The target was the hydrogenase maturation nickel metallochaperone HypA from Actinomycetota.

Target sequence: MTTTPFDGNASAGDLADVFAFDVTVARTTCALCGDTRPLAELHAYIRAPGSVLRCATCGHVQVRLVRAEHRAWLDLTGVSVLQLPVASA

Starting nanobody, numbered sequentially along its chain: QVQLQESGGGLVQTGGSLRLSCKASGREIWQTWSAWSRQAPGKQREFVASINVDDGITYYSGSVKGRFTVSRDNAKETVYLQMNDLKPEDSAVYYCAAEVDIEYGGYPGSDFYWGRGTQVTVSS

In silico complex, binder last:
Amino acid sequence: MTTTPFDGNASAGDLADVFAFDVTVARTTCALCGDTRPLAELHAYIRAPGSVLRCATCGHVQVRLVRAEHRAWLDLTGVSVLQLPVASA
Amino acid sequence: QVQLQESGGGLVQTGGSLRLSCKASGREIWQTWSAWSRQAPGKQREFVASINVDDGITYYSGSVKGRFTVSRDNAKETVYLQMNDLKPEDSAVYYCAAEVDIEYGGYPGSDFYWGRGTQVTVSS
């Protein structure tokens, strides 16, 4: 029996320290399979000291966040496009 | 250094079956996710199937679901792709991929490796 991963909202607090906006409403395009969806719908796996967001369609890692005392590492190699909300002009 | 080696490709008639294998070799590694992609001439590489080692969940593209089965033998660090009811549109070079846990400067991370590919040709 395998455990079900959390959705991307489980990483929202950690990501809020990295982005100036709520990144969970951003959309990601998976670099492997091309699936595009809100980051909140990715499968989150929490592994101290960081977290991993995996594509809900193919399981490929899209986002890895590792945090240390004075730095964070954000690996977006698995995301080909990050679509961000912007304010109207 | 991690190397991925595919095998099991070849020529098969429509409706036939093949089983592909992908074996990892190199220094000690931990794989967390393994996958198959394919690329036909003049087309972009497309996802076929994958398996997440952590929870055993498998994923399939819509074009192969019900016909292909991905599996992994963890003791041999080998991933398989059983392809049944093959069609001419399945003809492609099939590549395996693996996600490997690694450390960068003392921090956990992932790296990705692709194999050299194996040709599958389905004749009508």

All structures and binding effects described here were predicted by computation, and none was measured.

## Mutant 1: positions 109 and 110

Mutating the binder's Gly109 to Ile and Ser110 to Asp, both in CDR3, left predicted binding about the same. Ser110 had hydrogen-bonded to target Arg64, and the negatively charged Asp formed a salt bridge there instead. Gly109 had only grazed that arginine, while Ile found no lasting contact. The new charge pair came with no net gain, so the starting design remained the template, the best design so far and the base for the next mutant.

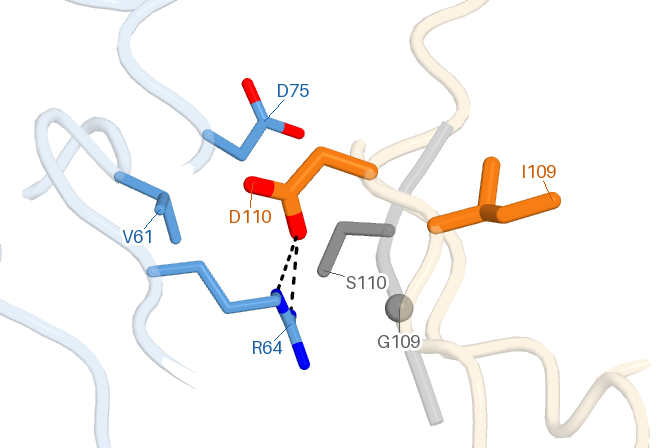
Ser110 to Asp and Gly109 to Ile near target Val61, Arg64 and Asp75, with old side chains in gray, new ones in orange and target residues in blue. These views use one predicted model apiece and draw its polar contacts as dashes; some don't hold up in repeat predictions, and the text doesn't count them.

## Mutant 2: position 52

Asn52 to Tyr, in CDR2, was predicted to diminish binding. The small Asn had sat at the edge of contact with target Tyr45 and Arg54. With Tyr, the binder could not be placed reliably on the target. A rigid ring may have been hard to accommodate there, and Asn stayed.

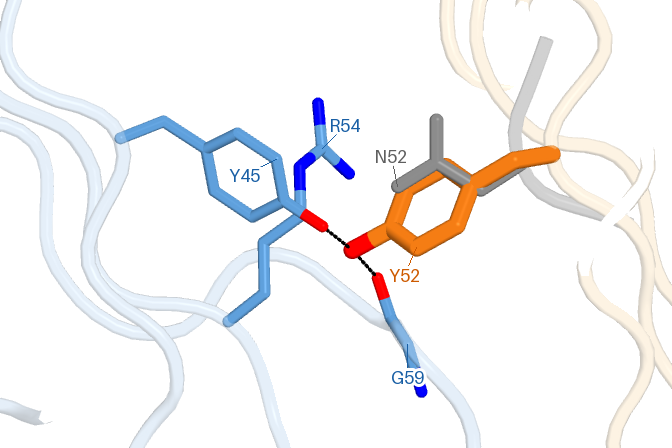
Asn52 to Tyr, shown with target Tyr45, Arg54 and Gly59.

## Mutant 3: position 110

The predicted effect of Ser110 to Leu was neutral. Leu gave up the hydrogen bond to target Arg64 and rested against that residue instead. Arginine has a hydrocarbon stem as well as a charged tip, which may explain why both polar and nonpolar neighbours were tolerated. The template was unchanged.

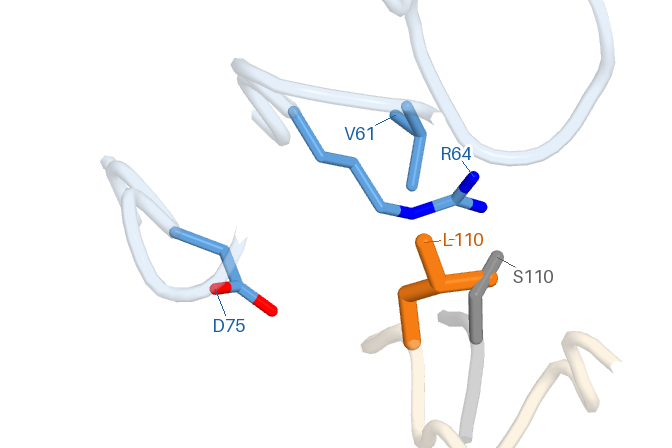
Ser110 to Leu beside target Val61, Arg64 and Asp75.

## Mutant 4: positions 56 and 107

With Gly56 to Ala in CDR2 and Tyr107 to Trp in CDR3, the modelled interface was about as good as before. Neither residue at 56 held a contact with the target. Tyr107 had lain against target Val66, Ala68 and Trp73, whereas Trp kept only Trp73, and the binder's Phe47 lost touch with target Leu32. The larger ring had brought no wider coverage, and neither mutation was kept.

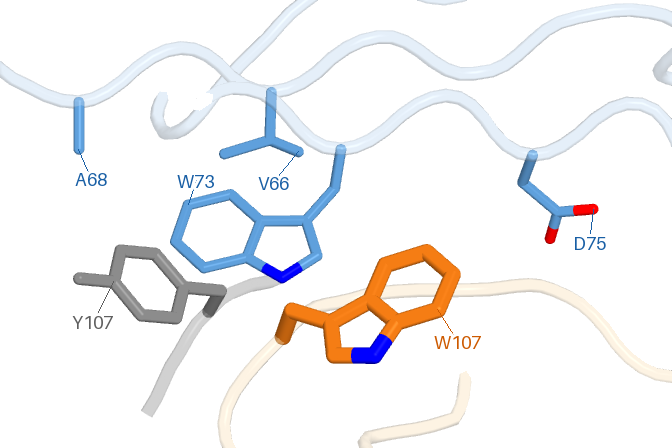
Tyr107 to Trp with target Val66, Ala68, Trp73 and Asp75.

## Mutant 5: position 50

The modelled interface deteriorated when Ser50, in CDR2, was mutated to Arg. Ser had hydrogen-bonded to the backbone of target Cys58, and the mutant had no dependable bound arrangement. A side chain as short as Ser reaches the target backbone only at close range, so there was probably little room for a long, charged one. Ser was retained.

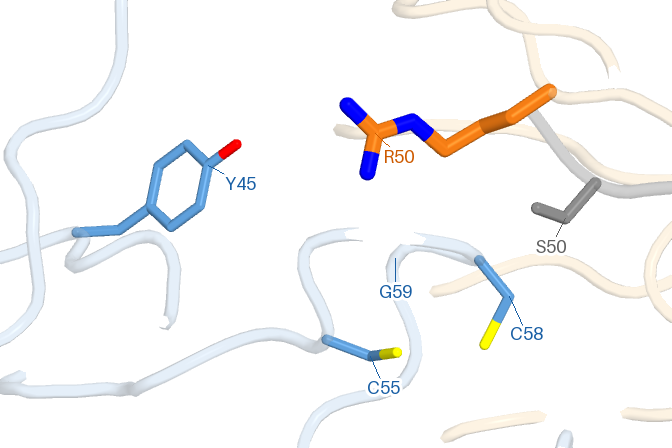
Ser50 to Arg near target Tyr45, Cys55, Cys58 and Gly59.

## Mutant 6: position 108

Pro108 to Thr, in CDR3, was predicted to boost binding. Pro had nestled against target Pro49 and Val66. Thr gave up those contacts and hydrogen-bonded through its backbone to target Arg64. Proline restricts the shape of a loop, so replacing it may have let the backbone turn toward the arginine. This mutant became the template.

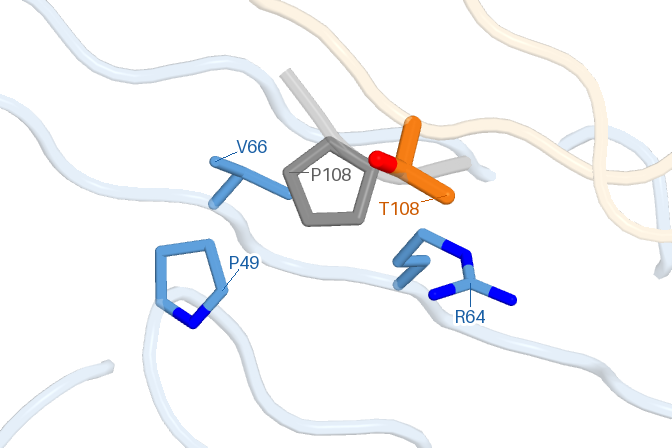
Pro108 to Thr among target Pro49, Arg64 and Val66.

## Mutant 7: position 110

Ser110 to Thr made no clear difference to predicted binding. Thr preserved the hydroxyl group and the hydrogen bond to target Arg64. Elsewhere, the binder's Thr108 lost its backbone bond to that arginine, and its Phe112 lost contact with target Val61. Those losses carried no evident net cost, but the template kept Ser.

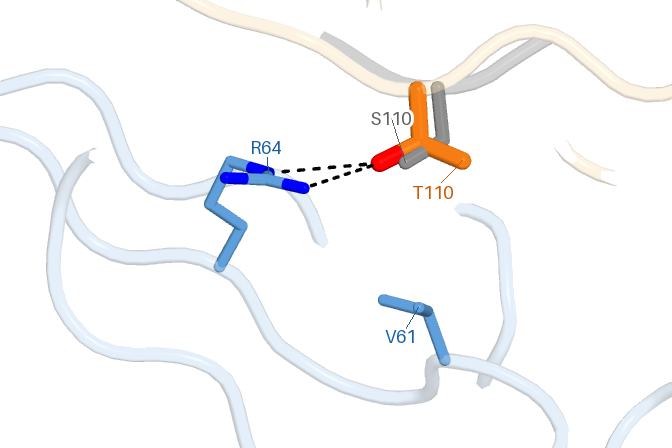
Ser110 to Thr next to target Val61 and Arg64.

## Mutant 8: position 59

For Tyr59 to Trp, in CDR2, the predicted effect was negative. Tyr had covered the target loop from Ala56 to Gly59 and hydrogen-bonded to target His43. Trp still covered Thr57 to Gly59, but bonded to the Ala56 backbone instead of His43.

Other binder residues lost partners too: Asn52 its hydrogen bond to target Tyr45, Thr108 its bond to Arg64, and Phe112 its contact with Val61. Such scattered losses suggested that the bulkier ring had shifted the whole binder. Tyr stayed.

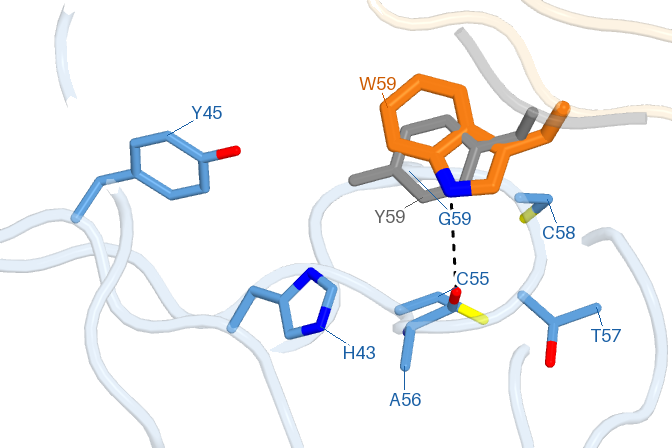
Tyr59 to Trp with target His43, Tyr45 and the stretch from Cys55 to Gly59.

## Mutant 9: positions 108 and 112

Together, Thr108 to Ser and Phe112 to Trp, both in CDR3, were predicted to diminish binding. Ser108 made no stable contact, so the backbone bond to target Arg64 disappeared. Phe112 had touched target His60 and Val61, while Trp touched only His60. The binder's Glu99 gained a salt bridge to Arg64, which apparently did not compensate. Either mutation could have been responsible, and both were dropped.

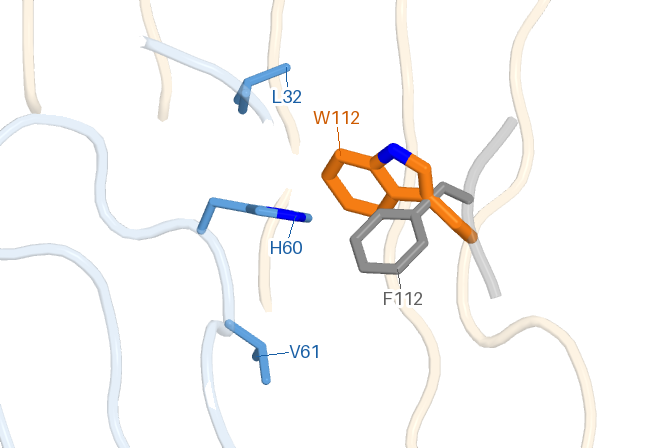
Phe112 to Trp near target Leu32, His60 and Val61.

## Mutant 10: position 112

With Phe112 mutated to Leu, the modelled interface improved. Leu stayed against target His60 and let go of Val61, while the binder's Glu99 gained a hydrogen bond to His60. The smaller hydrophobic side chain may have supported the histidine while leaving it room to meet the glutamate. Leu112 joined Thr108 in the template.

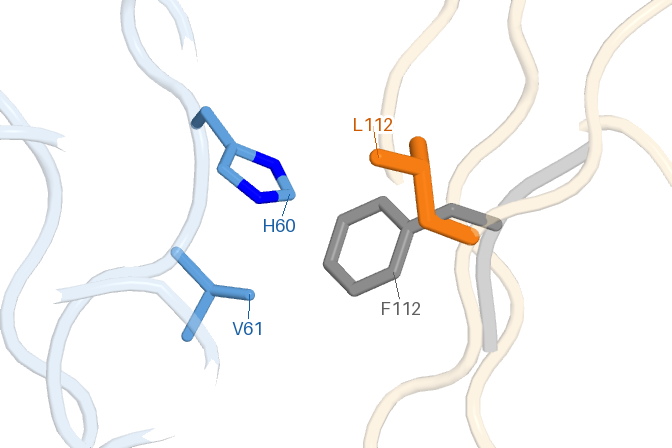
Phe112 to Leu beside target His60 and Val61.

## Mutant 11: position 112

Leu112 to Ala had a strongly negative predicted effect. Leu had rested on target His60, and with only a methyl group in its place, no trustworthy complex emerged. The position seemed to need enough hydrophobic bulk to reach the histidine, with Leu fitting better than either Phe or Ala. Leu was retained.

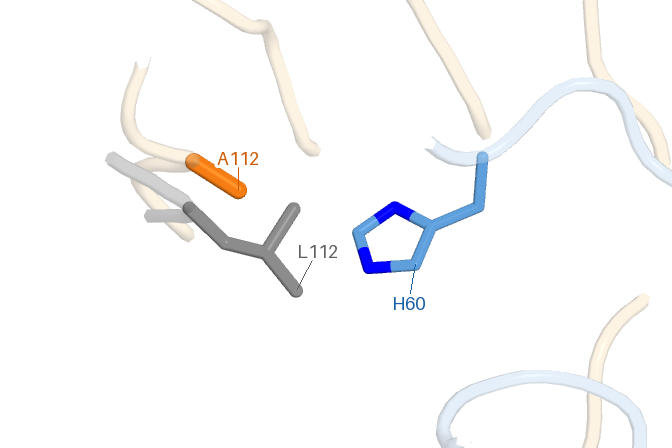
Leu112 to Ala, shown with target His60.

## Mutant 12: position 107

The modelled interface deteriorated with Tyr107 to His. Both rings lay against target Val66 and Trp73, so the contacts did not explain the decline. The template kept Tyr.

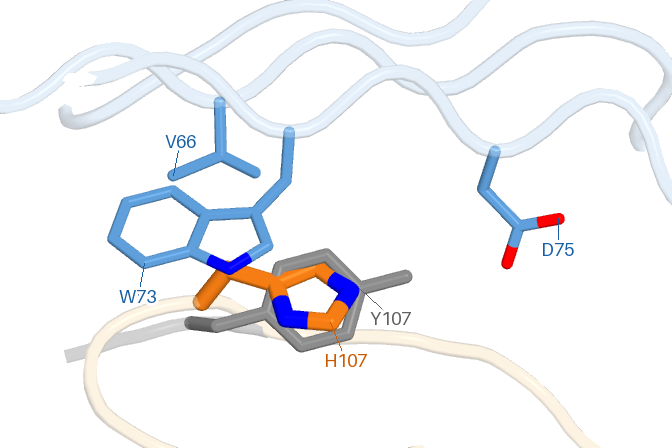
Tyr107 to His near target Val66, Trp73 and Asp75.

## Mutant 13: position 99

Glu99 to Arg, in CDR3, was predicted to diminish binding sharply. Glu had formed a salt bridge with target Arg54, hydrogen-bonded to His60 and the Val61 backbone, and leaned on Val61. The mutant could not be positioned with any certainty. Reversing the charge probably broke this network and set one positive group against another, so Glu stayed.

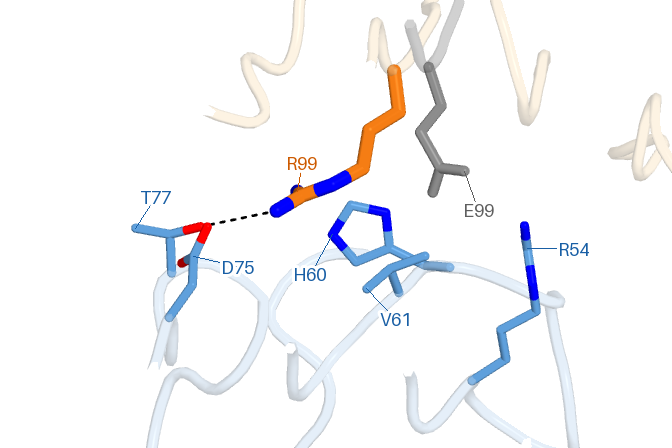
Glu99 to Arg with target Arg54, His60, Val61, Asp75 and Thr77.

## Mutant 14: position 33

Trp33 to Tyr, in CDR1, left the modelled interface neither better nor worse. Trp had lain across target Leu32, Gly59 and His60 and hydrogen-bonded to the backbone of Cys58 and Gly59. Tyr covered the same patch plus Cys58, bonding to the backbone of Cys58 and His60. The binder's Leu112 also reached target Leu32. One polar aromatic appeared to stand in for the other, and the template was unchanged.

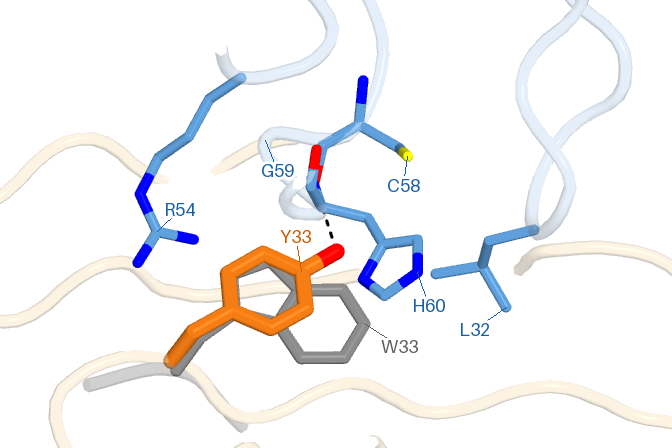
Trp33 to Tyr among target Leu32, Arg54, Cys58, Gly59 and His60.

## Mutant 15: position 108

The predicted effect of Thr108 to Asn was negative. The backbone bond to target Arg64 gave way to a marginal contact, although the binder's Tyr107 newly touched target Asp75. A side chain can influence a backbone bond by shaping its loop, and the branched Thr may have favored a shape that neither Asn nor, earlier, Ser maintained. Thr was retained.

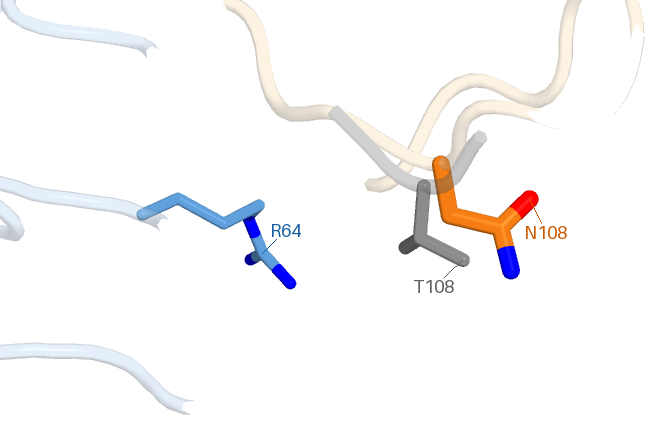
Thr108 to Asn beside target Arg64.

## Mutant 16: position 33

Mutating Trp33 to Leu was predicted to boost binding. Leu touched only target Gly59 and His60, giving up Leu32 and the bonds to the target backbone. The binder's Asp55 also lost its hydrogen bond to target Tyr45.

The gains appeared in CDR3, where Ser110 met target Val61 and bonded through its backbone to Asp75, and Leu112 reached target Leu32. A side chain smaller than Trp or Tyr may have let that loop settle more closely. Leu33 was carried into the template.

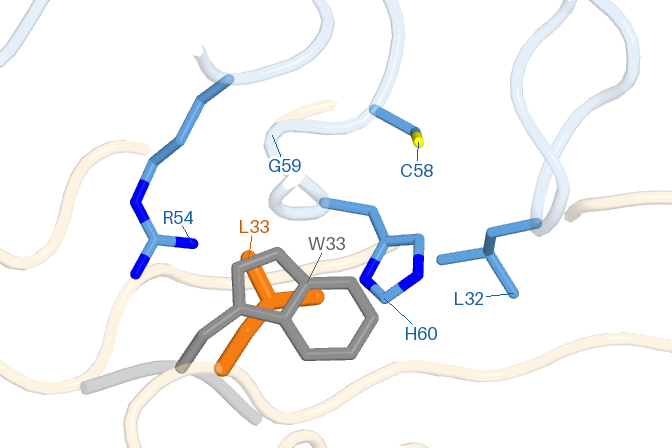
Trp33 to Leu with target Leu32, Arg54, Cys58, Gly59 and His60.

## Mutant 17: positions 107 and 110

Tyr107 to Ser combined with Ser110 to Thr had a positive predicted effect. Ser107 kept the contact with target Trp73 but not Val66, and the binder's Gly105 gained a backbone hydrogen bond to Trp73. Thr110 preserved its predecessor's contacts with target Val61, Arg64 and Asp75.

Removing the ring may have let the loop backbone approach Trp73. However, Ser107 was never tried alone, and Thr110 had been neutral only on an earlier template, so the credit belonged to the pair. Both entered the template.

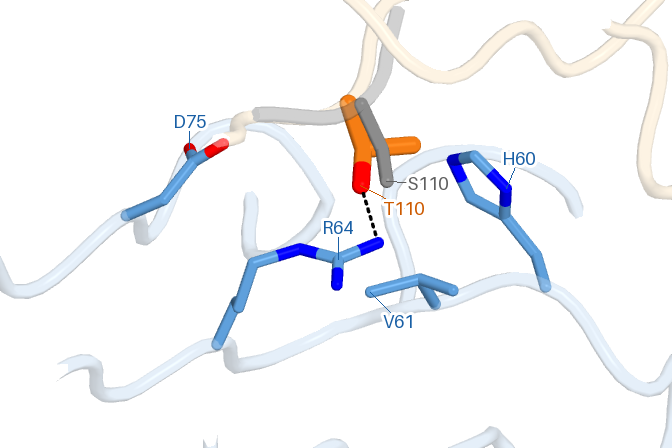
Ser110 to Thr near target His60, Val61, Arg64 and Asp75.

## Mutant 18: position 104

When Tyr104, in CDR3, was replaced by Gly, the modelled interface deteriorated. Tyr had only brushed target Asp75, and Gly held no contact, yet their neighbours changed markedly. The binder's Gly105 and Ser107 both parted from target Trp73, and Thr108 leaned on target Val66 instead of Arg64. Tyr may have supported the loop's shape in a way that flexible glycine could not, and it was kept.

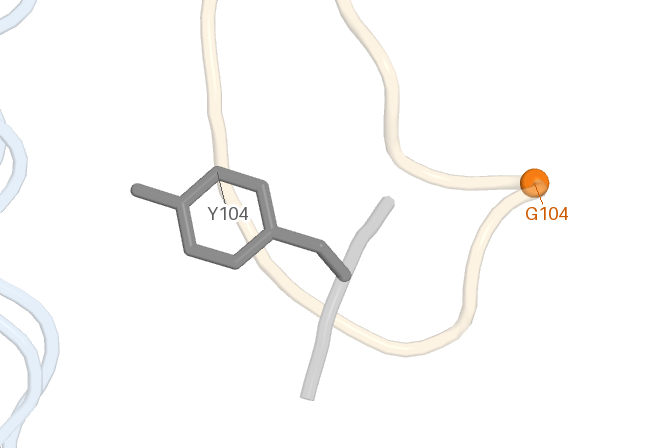
Tyr104 to Gly, with the old binder laid onto the new pose and no target residue near enough to be drawn.

## Mutant 19: positions 52 and 109

Asn52 to Met together with Gly109 to Arg left predicted binding essentially unchanged. Asn52 had barely reached target Arg54, whereas Met lay against Tyr45 and Arg54, its flexible chain perhaps fitting where Tyr had not. Gly109 had skimmed target Arg64 and Asp75, and Arg pressed against Asp75 without forming a salt bridge. Meanwhile, the binder's Leu33 lost contact with target His60. Neither mutation was adopted.

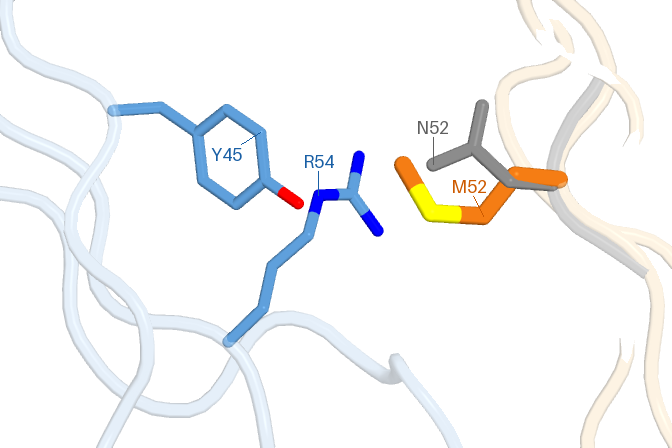
Asn52 to Met beside target Tyr45 and Arg54.

## The final design

The best design was mutant 17, carrying Trp33 to Leu, Tyr107 to Ser, Pro108 to Thr, Ser110 to Thr and Phe112 to Leu. It was predicted to bind far better than the starting nanobody, though its modelled interface was only moderately certain.

Final sequence: QVQLQESGGGLVQTGGSLRLSCKASGREIWQTLSAWSRQAPGKQREFVASINVDDGITYYSGSVKGRFTVSRDNAKETVYLQMNDLKPEDSAVYYCAAEVDIEYGGSTGTDLYWGRGTQVTVSS

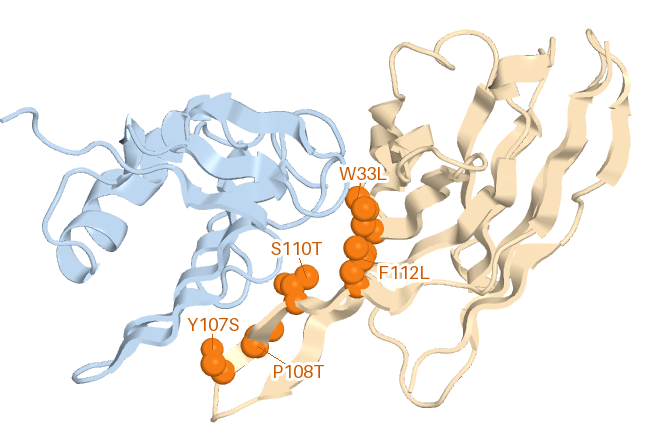
The whole final complex, with the target in pale blue, the binder in pale orange and the side chains that differ from the start as orange spheres.

## What the predictions favored

Around target Leu32 and the loop from Thr57 to His60, the predictions favored hydrophobic side chains of moderate size. Leu did better than the aromatics at binder positions 33 and 112. Beside them, the small Ser50 bonded to the target's Cys58 backbone, and Tyr59 covered the loop. The framework residues Phe47 and Trp114, which were never varied, rested on target Leu32.

The target's arginines were met by acids and hydrogen-bonding groups. The binder's Glu99 tied together target Arg54, His60 and Val61. Target Arg64 paired with the binder's Asp101, which was also never varied, and bonded to Thr110 and the backbone of Thr108. Thr was the preferred residue at 108, while 110 tolerated several chemistries. At target Trp73, the favored arrangement was a small Ser107, introduced together with Thr110, and a backbone bond from Gly105, with Tyr104 apparently supporting the loop.

The predictions argued most strongly against a positive charge at binder position 99 and against trimming 112 to Ala. They also disfavored Arg at 50, Tyr at 52, Trp at 59, Gly at 104, His at 107 and Asn at 108. Overall, they favored side chains that seemed to let CDR3 settle against the target, even when the mutated residue itself gave up contacts.